Side-chain changes in a nanobody directed at an Enterobacterales toxin

Target, a toxin from Enterobacterales: MYKLSGKAVEDFRGIYDYTLGKFGEEQADRYTDSLGIFLDTLSQMPEIGQDYDAIPEVKKIAFRFHTVYYVIRVDDILIARILHQLMEPRRHW

Starting nanobody: QVQLQESGGGLVQPGGSLRLSCAASGLTSRIFAMGWFRQAPGKEREFVAMIRWRTGSTDYADSVKGRFTISRDNGKNTVYLQMDSLKPEDTAVYYCAAGLPTRRLSLGTGSYISWGQGTQVTVSS

The predicted pose of the binder on its target:
């Protein structure tokens, strides 16, 4: 299972709003639905991400145009951020 | 946190109607969509209907199209499900949900969705 941090909820909202404005409602629904499915899959094999050098214990993995940053916990994963791949992560943490 | 309170369930004969209500409170700025799911005994929770908060557009499961109508109250965080032409197959606990706009709502913890406690709808002669 996975949980979203407060900031990750806002990241998810931003992805929807951007996609809605740029590509319309159908594309926004499809992209965020696919992202949700990806996060579910990631929670079942959380070790596949790469270590994120800037923050201990944080892992990262790409999903299409975004990078998912997460922490593995005892019974779940915590999604810390979901940032566009062109964004500098340290500025947005 | 978003808190959800359903009401309006009950017992009705086939062909009858019911209207469910769901009021949201708390951190309602996190609502992107609200909708309804249902769960019959021994079955998985399934999608029924949703309304998107920013656009007002709606989606329905094929099994309820033309019979059920989802709507929202203007200026309030309340949604309604008008259920007409009810069938025995509609018997279930109906759950209100609010959160991210996805039609694939797994019943686990995969989506960030707040759930109500559920209201029983029974369609029986």
């Amino acid at each position: 299972m996975y949980k979203l941090s407060g900031k990750a909820v806002e990241d998810f909202r931003g992805i929807y709003d951007y996609t809605l404005g740029k590509f319309g409602e159908e594309q926004a629904d499809r992209y965020t639905d696919s992202l949700g499915i990806f996060l579910d899959t990631l929670s079942q094999m959380p070790e596949i991400g790469q270590d994120y050098d800037a923050i201990p214990e944080v892992k990262k993995i790409a999903f299409r145009f975004h990078t998912v940053y997460y922490v593995i916990r005892v019974d779940d994963i915590l999604i810390a951020r979901i940032l566009h791949q062109l964004m500098e992560p340290r500025r947005h943490w | 946190q978003v808190q959800l309170q359903e009401s309006g369930g009950g017992l009705v004969q086939p062909g009858g109607s019911l209207r469910l209500s769901c009021a949201a409170s708390g951190l309602t700025s996190r609502i992107f969509a609200m909708g309804w799911f249902r769960q019959a005994p021994g079955k998985e929770r399934e999608f029924v209907a949703m309304i998107r908060w920013r656009t007002g557009s709606t989606d329905y499961a094929d099994s309820v199209k033309g019979r059920f109508t989802i709507s929202r109250d203007n200026g309030k965080n309340t949604v309604y499900l008008q259920m007409d032409s009810l069938k025995p197959e509609d018997t279930a606990v109906y759950y209100c949900a609010a959160g991210l706009p996805t039609r694939r709502l797994s019943l686990g913890t995969g989506s960030y969705i707040s759930w109500g406690q559920g209201t029983q709808v029974t369609v029986s002669s």

The site spans a short N-terminal strand of the target (Y2 to L4) and a helical surface with hydrophobic residues (V9, F12, Y16) and acidic ones (D17, E25, D29, D33). Numbering runs sequentially along each chain and follows no antibody scheme. All structures and effects on binding are computed predictions, not laboratory measurements. Changes are always made in the binder, and the starting design is the first lead.

1. The change is I to E at position 31, in CDR1, where isoleucine has no stable contact with the target. Predicted binding is reduced, and I31 stays. The variant cannot be placed reliably on the target, and the contacts do not explain the loss.

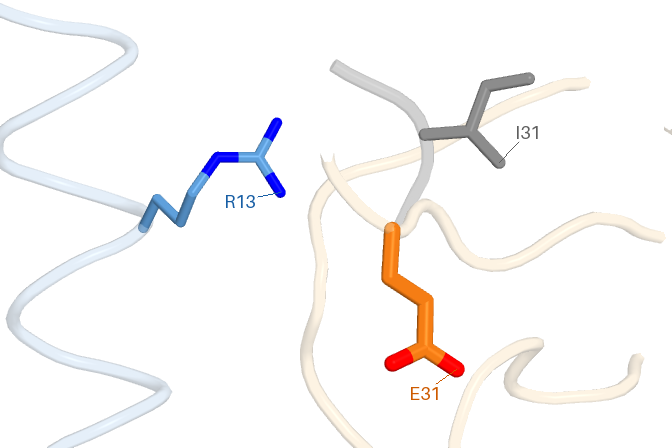
I to E at position 31 near target R13, with the old side chain gray, the new one orange and target residues blue. The close-ups each come from a single predicted structure, whose polar contacts are dashed; a bond that most other predictions lack is treated as absent in the text.

2. This design combines F to Y at position 32, in CDR1, with T to P at position 102, in CDR3. F32 rests against target R13 and Y16, and T102 hydrogen-bonds to target D33. Prediction places the pair below the current lead, with no clear binding mode. The added hydroxyl may fit poorly, or proline may distort the loop; the two effects cannot be separated.

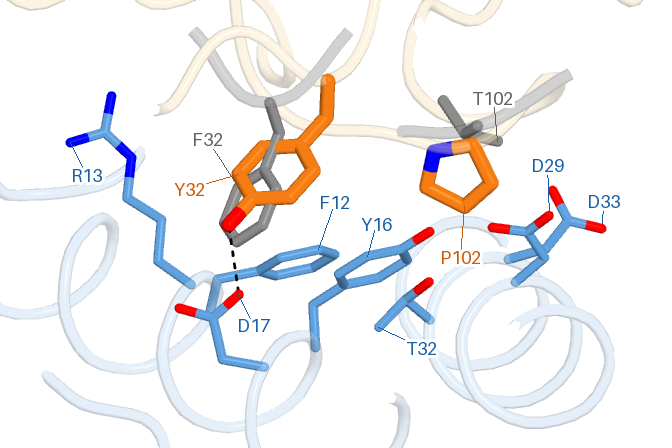
F to Y at position 32 and T to P at position 102, with target R13, Y16 and D33.

3. CDR1 receives S to P at position 29 and I to T at position 31. The S29 backbone hydrogen-bonds to target R13, while I31 has no regular partner. The variant's modelled binding underperforms the current lead, and its placement is uncertain. Proline restricts the backbone and could disturb that bond, although threonine may also be responsible.

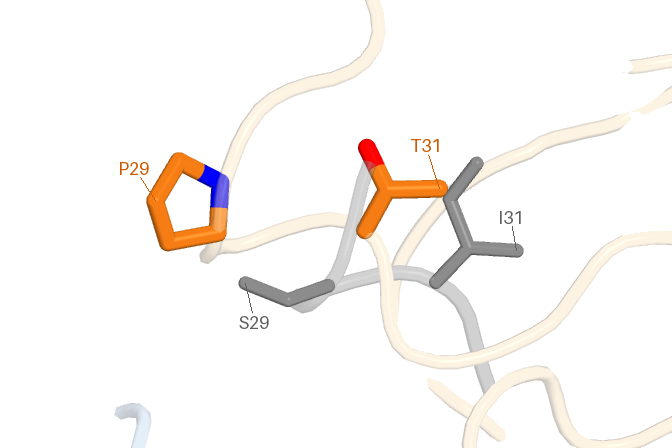
S to P at position 29 and I to T at position 31.

4. The change F to E at position 32 replaces the ring lying against target R13 and Y16. Predicted affinity is lost, and F32 stays. No dependable complex emerges, plausibly because a carboxylate is costly to bury and cannot reproduce the ring's packing.

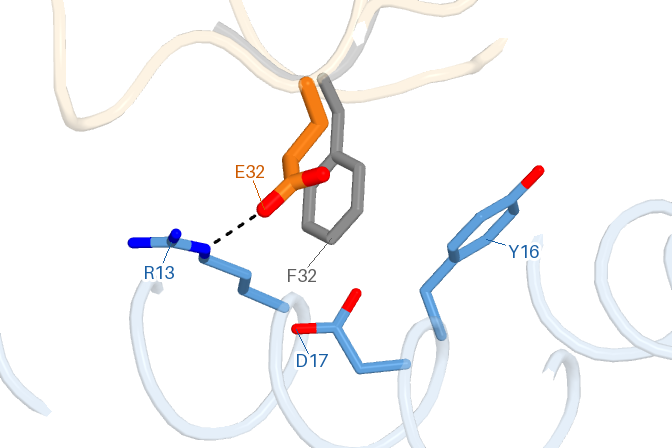
F to E at position 32, with target R13, Y16 and D17.

5. The change is R to Y at position 30, in CDR1, where arginine touches target V9. Predicted binding improves, and this design becomes the current lead. Y30 keeps that contact and hydrogen-bonds to the backbone of target L4, as binder Y112 now does too. Binder R103 comes against target D33, while T102 loses its bond there. Better anchoring to the target strand is a likely reason for the gain.

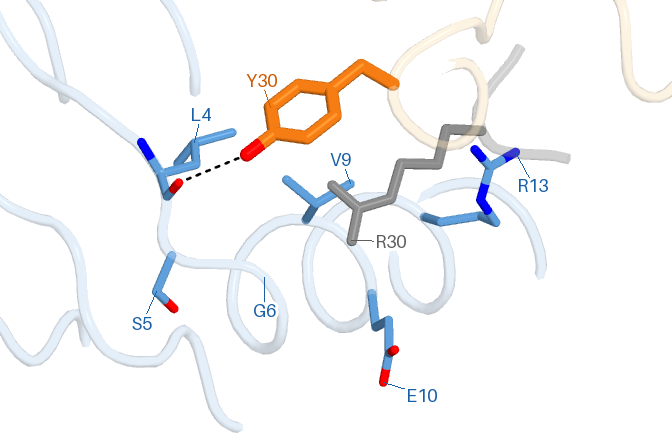
R to Y at position 30, with target L4, V9 and R13.

6. CDR3 receives R to A at position 104 and T to V at position 109. Neither old residue holds a persistent target contact in the current lead. Prediction places the design about level with that lead, and neither change is kept. A104 only grazes target D33 and V109 finds no stable partner, consistent with little effect.

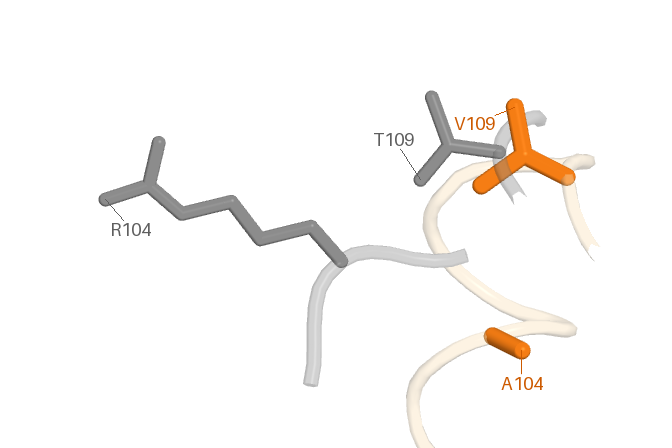
R to A at position 104 and T to V at position 109.

7. The change is L to R at position 107, a CDR3 residue without a lasting target contact. The variant's computed binding falls far short of the current lead and it is set aside. No reliable binding mode is found, so the cause remains unexplained.

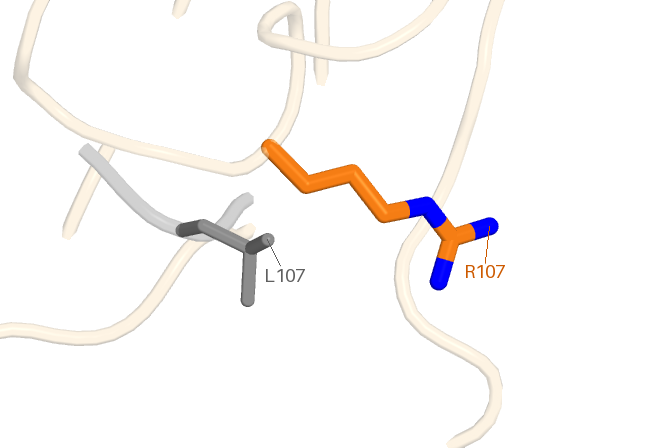
L to R at position 107.

8. CDR3 receives T to Y at position 102 and Y to N at position 112. T102 brushes target D33, while Y112 lies along target Y2, K3 and L4 and bonds to the L4 backbone. Predicted affinity is gained, and both changes enter the current lead. Y102 only skims target D29, but N112 sits against target Y2, hydrogen-bonding to its backbone and side chain. Binder P101 also meets target D33. The amide's fit to the strand may explain the gain, though neither change is tested alone.

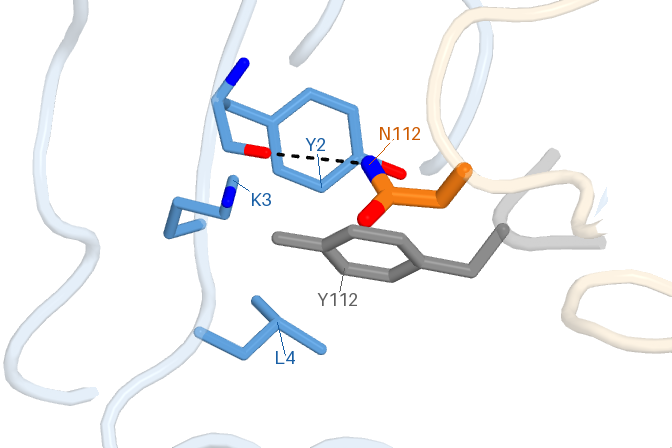
Y to N at position 112, with target Y2, K3 and L4.

9. The change is F to I at position 32, whose ring now lies against target F12 and R13. Predicted binding is sharply reduced, and F32 stays. The variant has no well-defined placement. Hydrophobicity alone seems insufficient here, since branched isoleucine lacks the reach and flat face of phenylalanine.

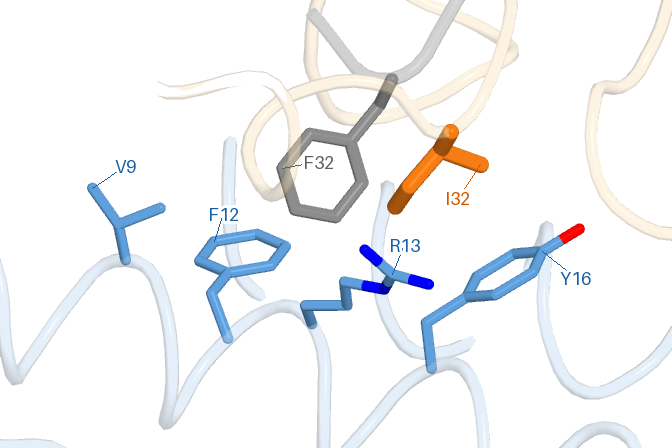
F to I at position 32, with target V9, F12, R13 and Y16.

10. The change R to A at position 104 is made alone. In the current lead, R104 touches target I37 and holds target D33 through a salt bridge and a backbone hydrogen bond. Prediction places the variant above the current lead, which it replaces. A104 keeps only the backbone bond; binder R103 loses contact with target D29, and N112 loses its bond to the target Y2 backbone. These losses do not explain the gain, but they suggest that the long side chain is dispensable.

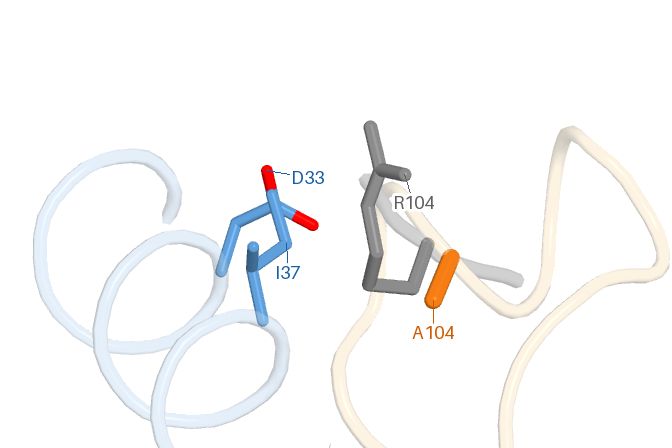
R to A at position 104, with target D33 and I37.

11. The change is Y to L at position 30, where tyrosine contacts target L4 and V9 and bonds to the L4 backbone. The variant's modelled binding greatly underperforms the current lead, and Y30 stays. L30 touches only target V9, and binder S111 no longer rests against target Y2. New contacts from binder P101 to target G36 and from N112 to the target Y2 backbone do not compensate. Leucine's side chain cannot donate a hydrogen bond, which probably costs the anchor at target L4.

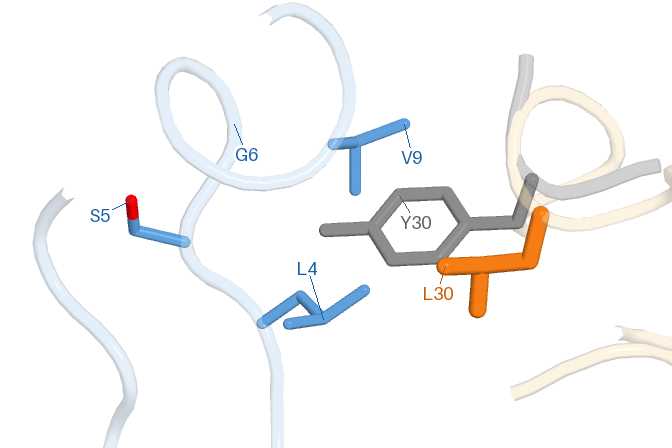
Y to L at position 30, with target L4, S5, G6 and V9.

12. The change L to R at position 107 is repeated, now alongside Y102, A104 and N112. Leucine still has no stable target partner. Predicted affinity is gained, and R107 joins the current lead. It forms a salt bridge with target D33, which binder P101 releases, while binder R103 pairs with target E26 and touches D29. The removal of R104 may have freed target D33 for another arginine, although the other changes since design 7 could also matter.

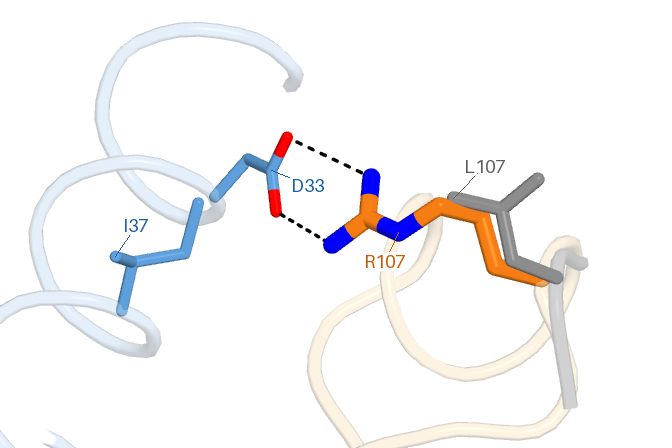
L to R at position 107, with target D33 and I37.

13. CDR3 receives P to E at position 101 and Y to W at position 102. P101 nestles against target F12 and T32, and Y102 lightly touches target D29. Predicted binding is greatly reduced, and neither change is kept. No trustworthy complex results. Glutamate may sacrifice proline's packing and rigidity while bringing negative charge to an acidic helix, but tryptophan's bulk could contribute too.

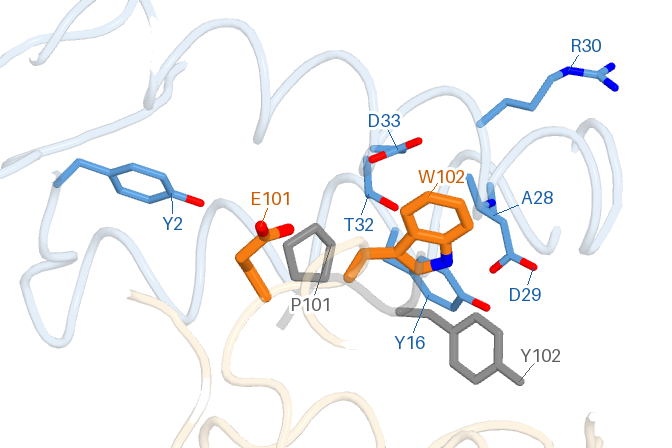
P to E at position 101 and Y to W at position 102, with target Y16, D29, T32 and D33.

14. The change F to E at position 32 is repeated, this time with the ring against target F12 and R13. Prediction places it far below the current lead. E32 forms a salt bridge with target R13 but loses the packing, suggesting that a charge pair cannot substitute for the ring.

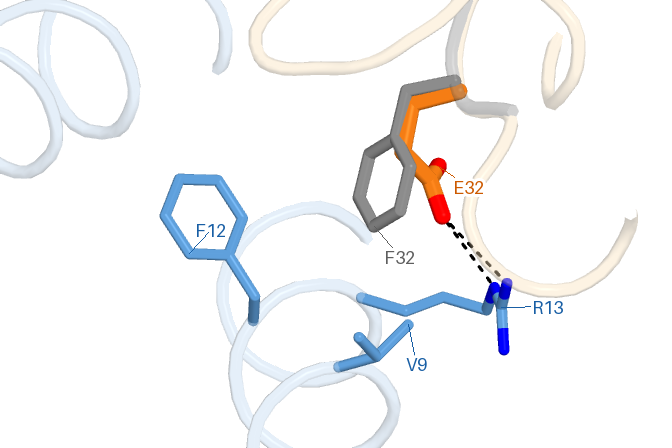
F to E at position 32, with target V9, F12 and R13.

15. The change is G to P at position 110, in CDR3, where glycine just reaches target D40. The variant's computed binding falls far behind the current lead, and G110 stays. P110 has no consistent contact. Neighboring S111 loses its contact with target M1 and its bond to the target Y2 backbone, and binder R54 no longer lies against target Y16. Proline probably prevents a backbone shape that presents S111 to the strand.

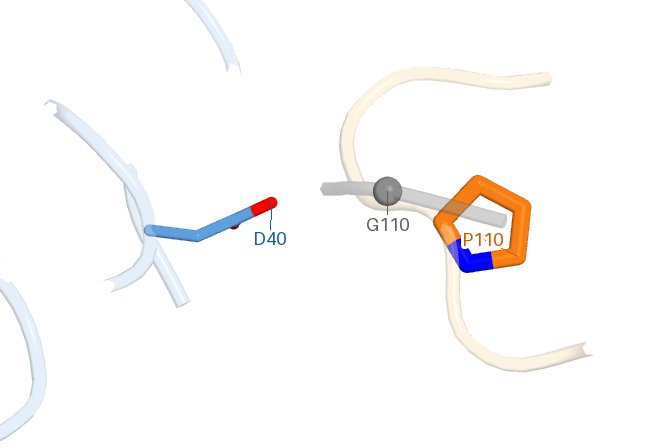
G to P at position 110, with target D40.

16. The change Y to R at position 30 restores the starting residue, replacing a ring that contacts target L4 and V9 and bonds to the L4 backbone. Predicted affinity is neither clearly gained nor lost, and Y30 stays. R30 touches target V9 and now makes the L4 backbone bond that it lacked initially. That bond therefore appears to matter more than aromaticity.

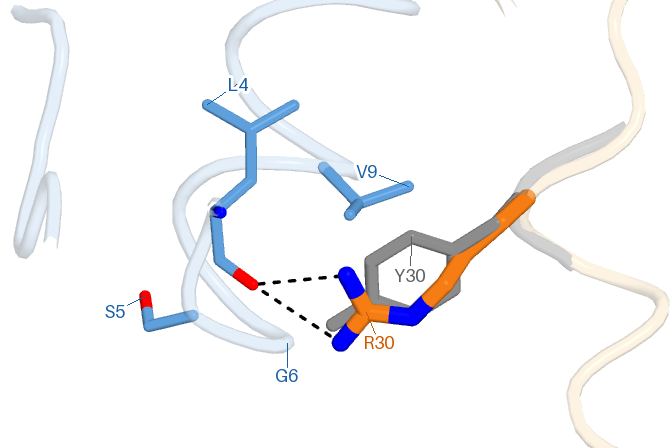
Y to R at position 30, with target L4, S5, G6 and V9.

The best design overall is design 12, which carries Y30, Y102, A104, R107 and N112. Its predicted binding is far better than that of the start, and its interface is modelled with confidence.

Final nanobody: QVQLQESGGGLVQPGGSLRLSCAASGLTSYIFAMGWFRQAPGKEREFVAMIRWRTGSTDYADSVKGRFTISRDNGKNTVYLQMDSLKPEDTAVYYCAAGLPYRALSRGTGSNISWGQGTQVTVSS

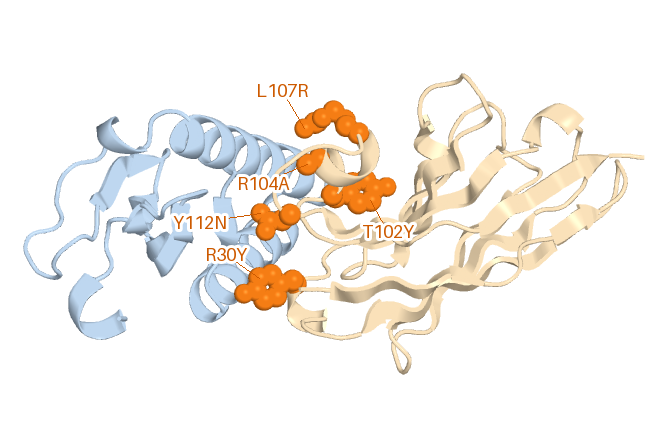
The whole final complex, with the target pale blue, the binder pale orange and side chains that differ from the start as orange spheres.

The predictions favor a binder that hydrogen-bonds to the target's N-terminal strand. Binder position 30 suits a long donor, tyrosine or in some settings arginine, that reaches the target L4 backbone, while S111 and N112 engage target Y2. Around target F12, they favor nonpolar packing by binder F32, L100 and P101, with the clearest evidence for phenylalanine at 32.

The acidic surface is met by binder arginines: R52 at target E25 and D29, R54 at D17, R103 at E26 and R107 at D33. Binder T55 and S57 add hydrogen bonds to target E25. Of these positions only 107 is varied, and arginine helps there only in the later setting, which includes a small residue at 104.

The predictions disfavor isoleucine or glutamate at binder position 32, leucine at 30, glutamate at 31 and proline at 110. Proline at 29 or 102 and glutamate at 101 are also suspect, though each is seen only in a paired change.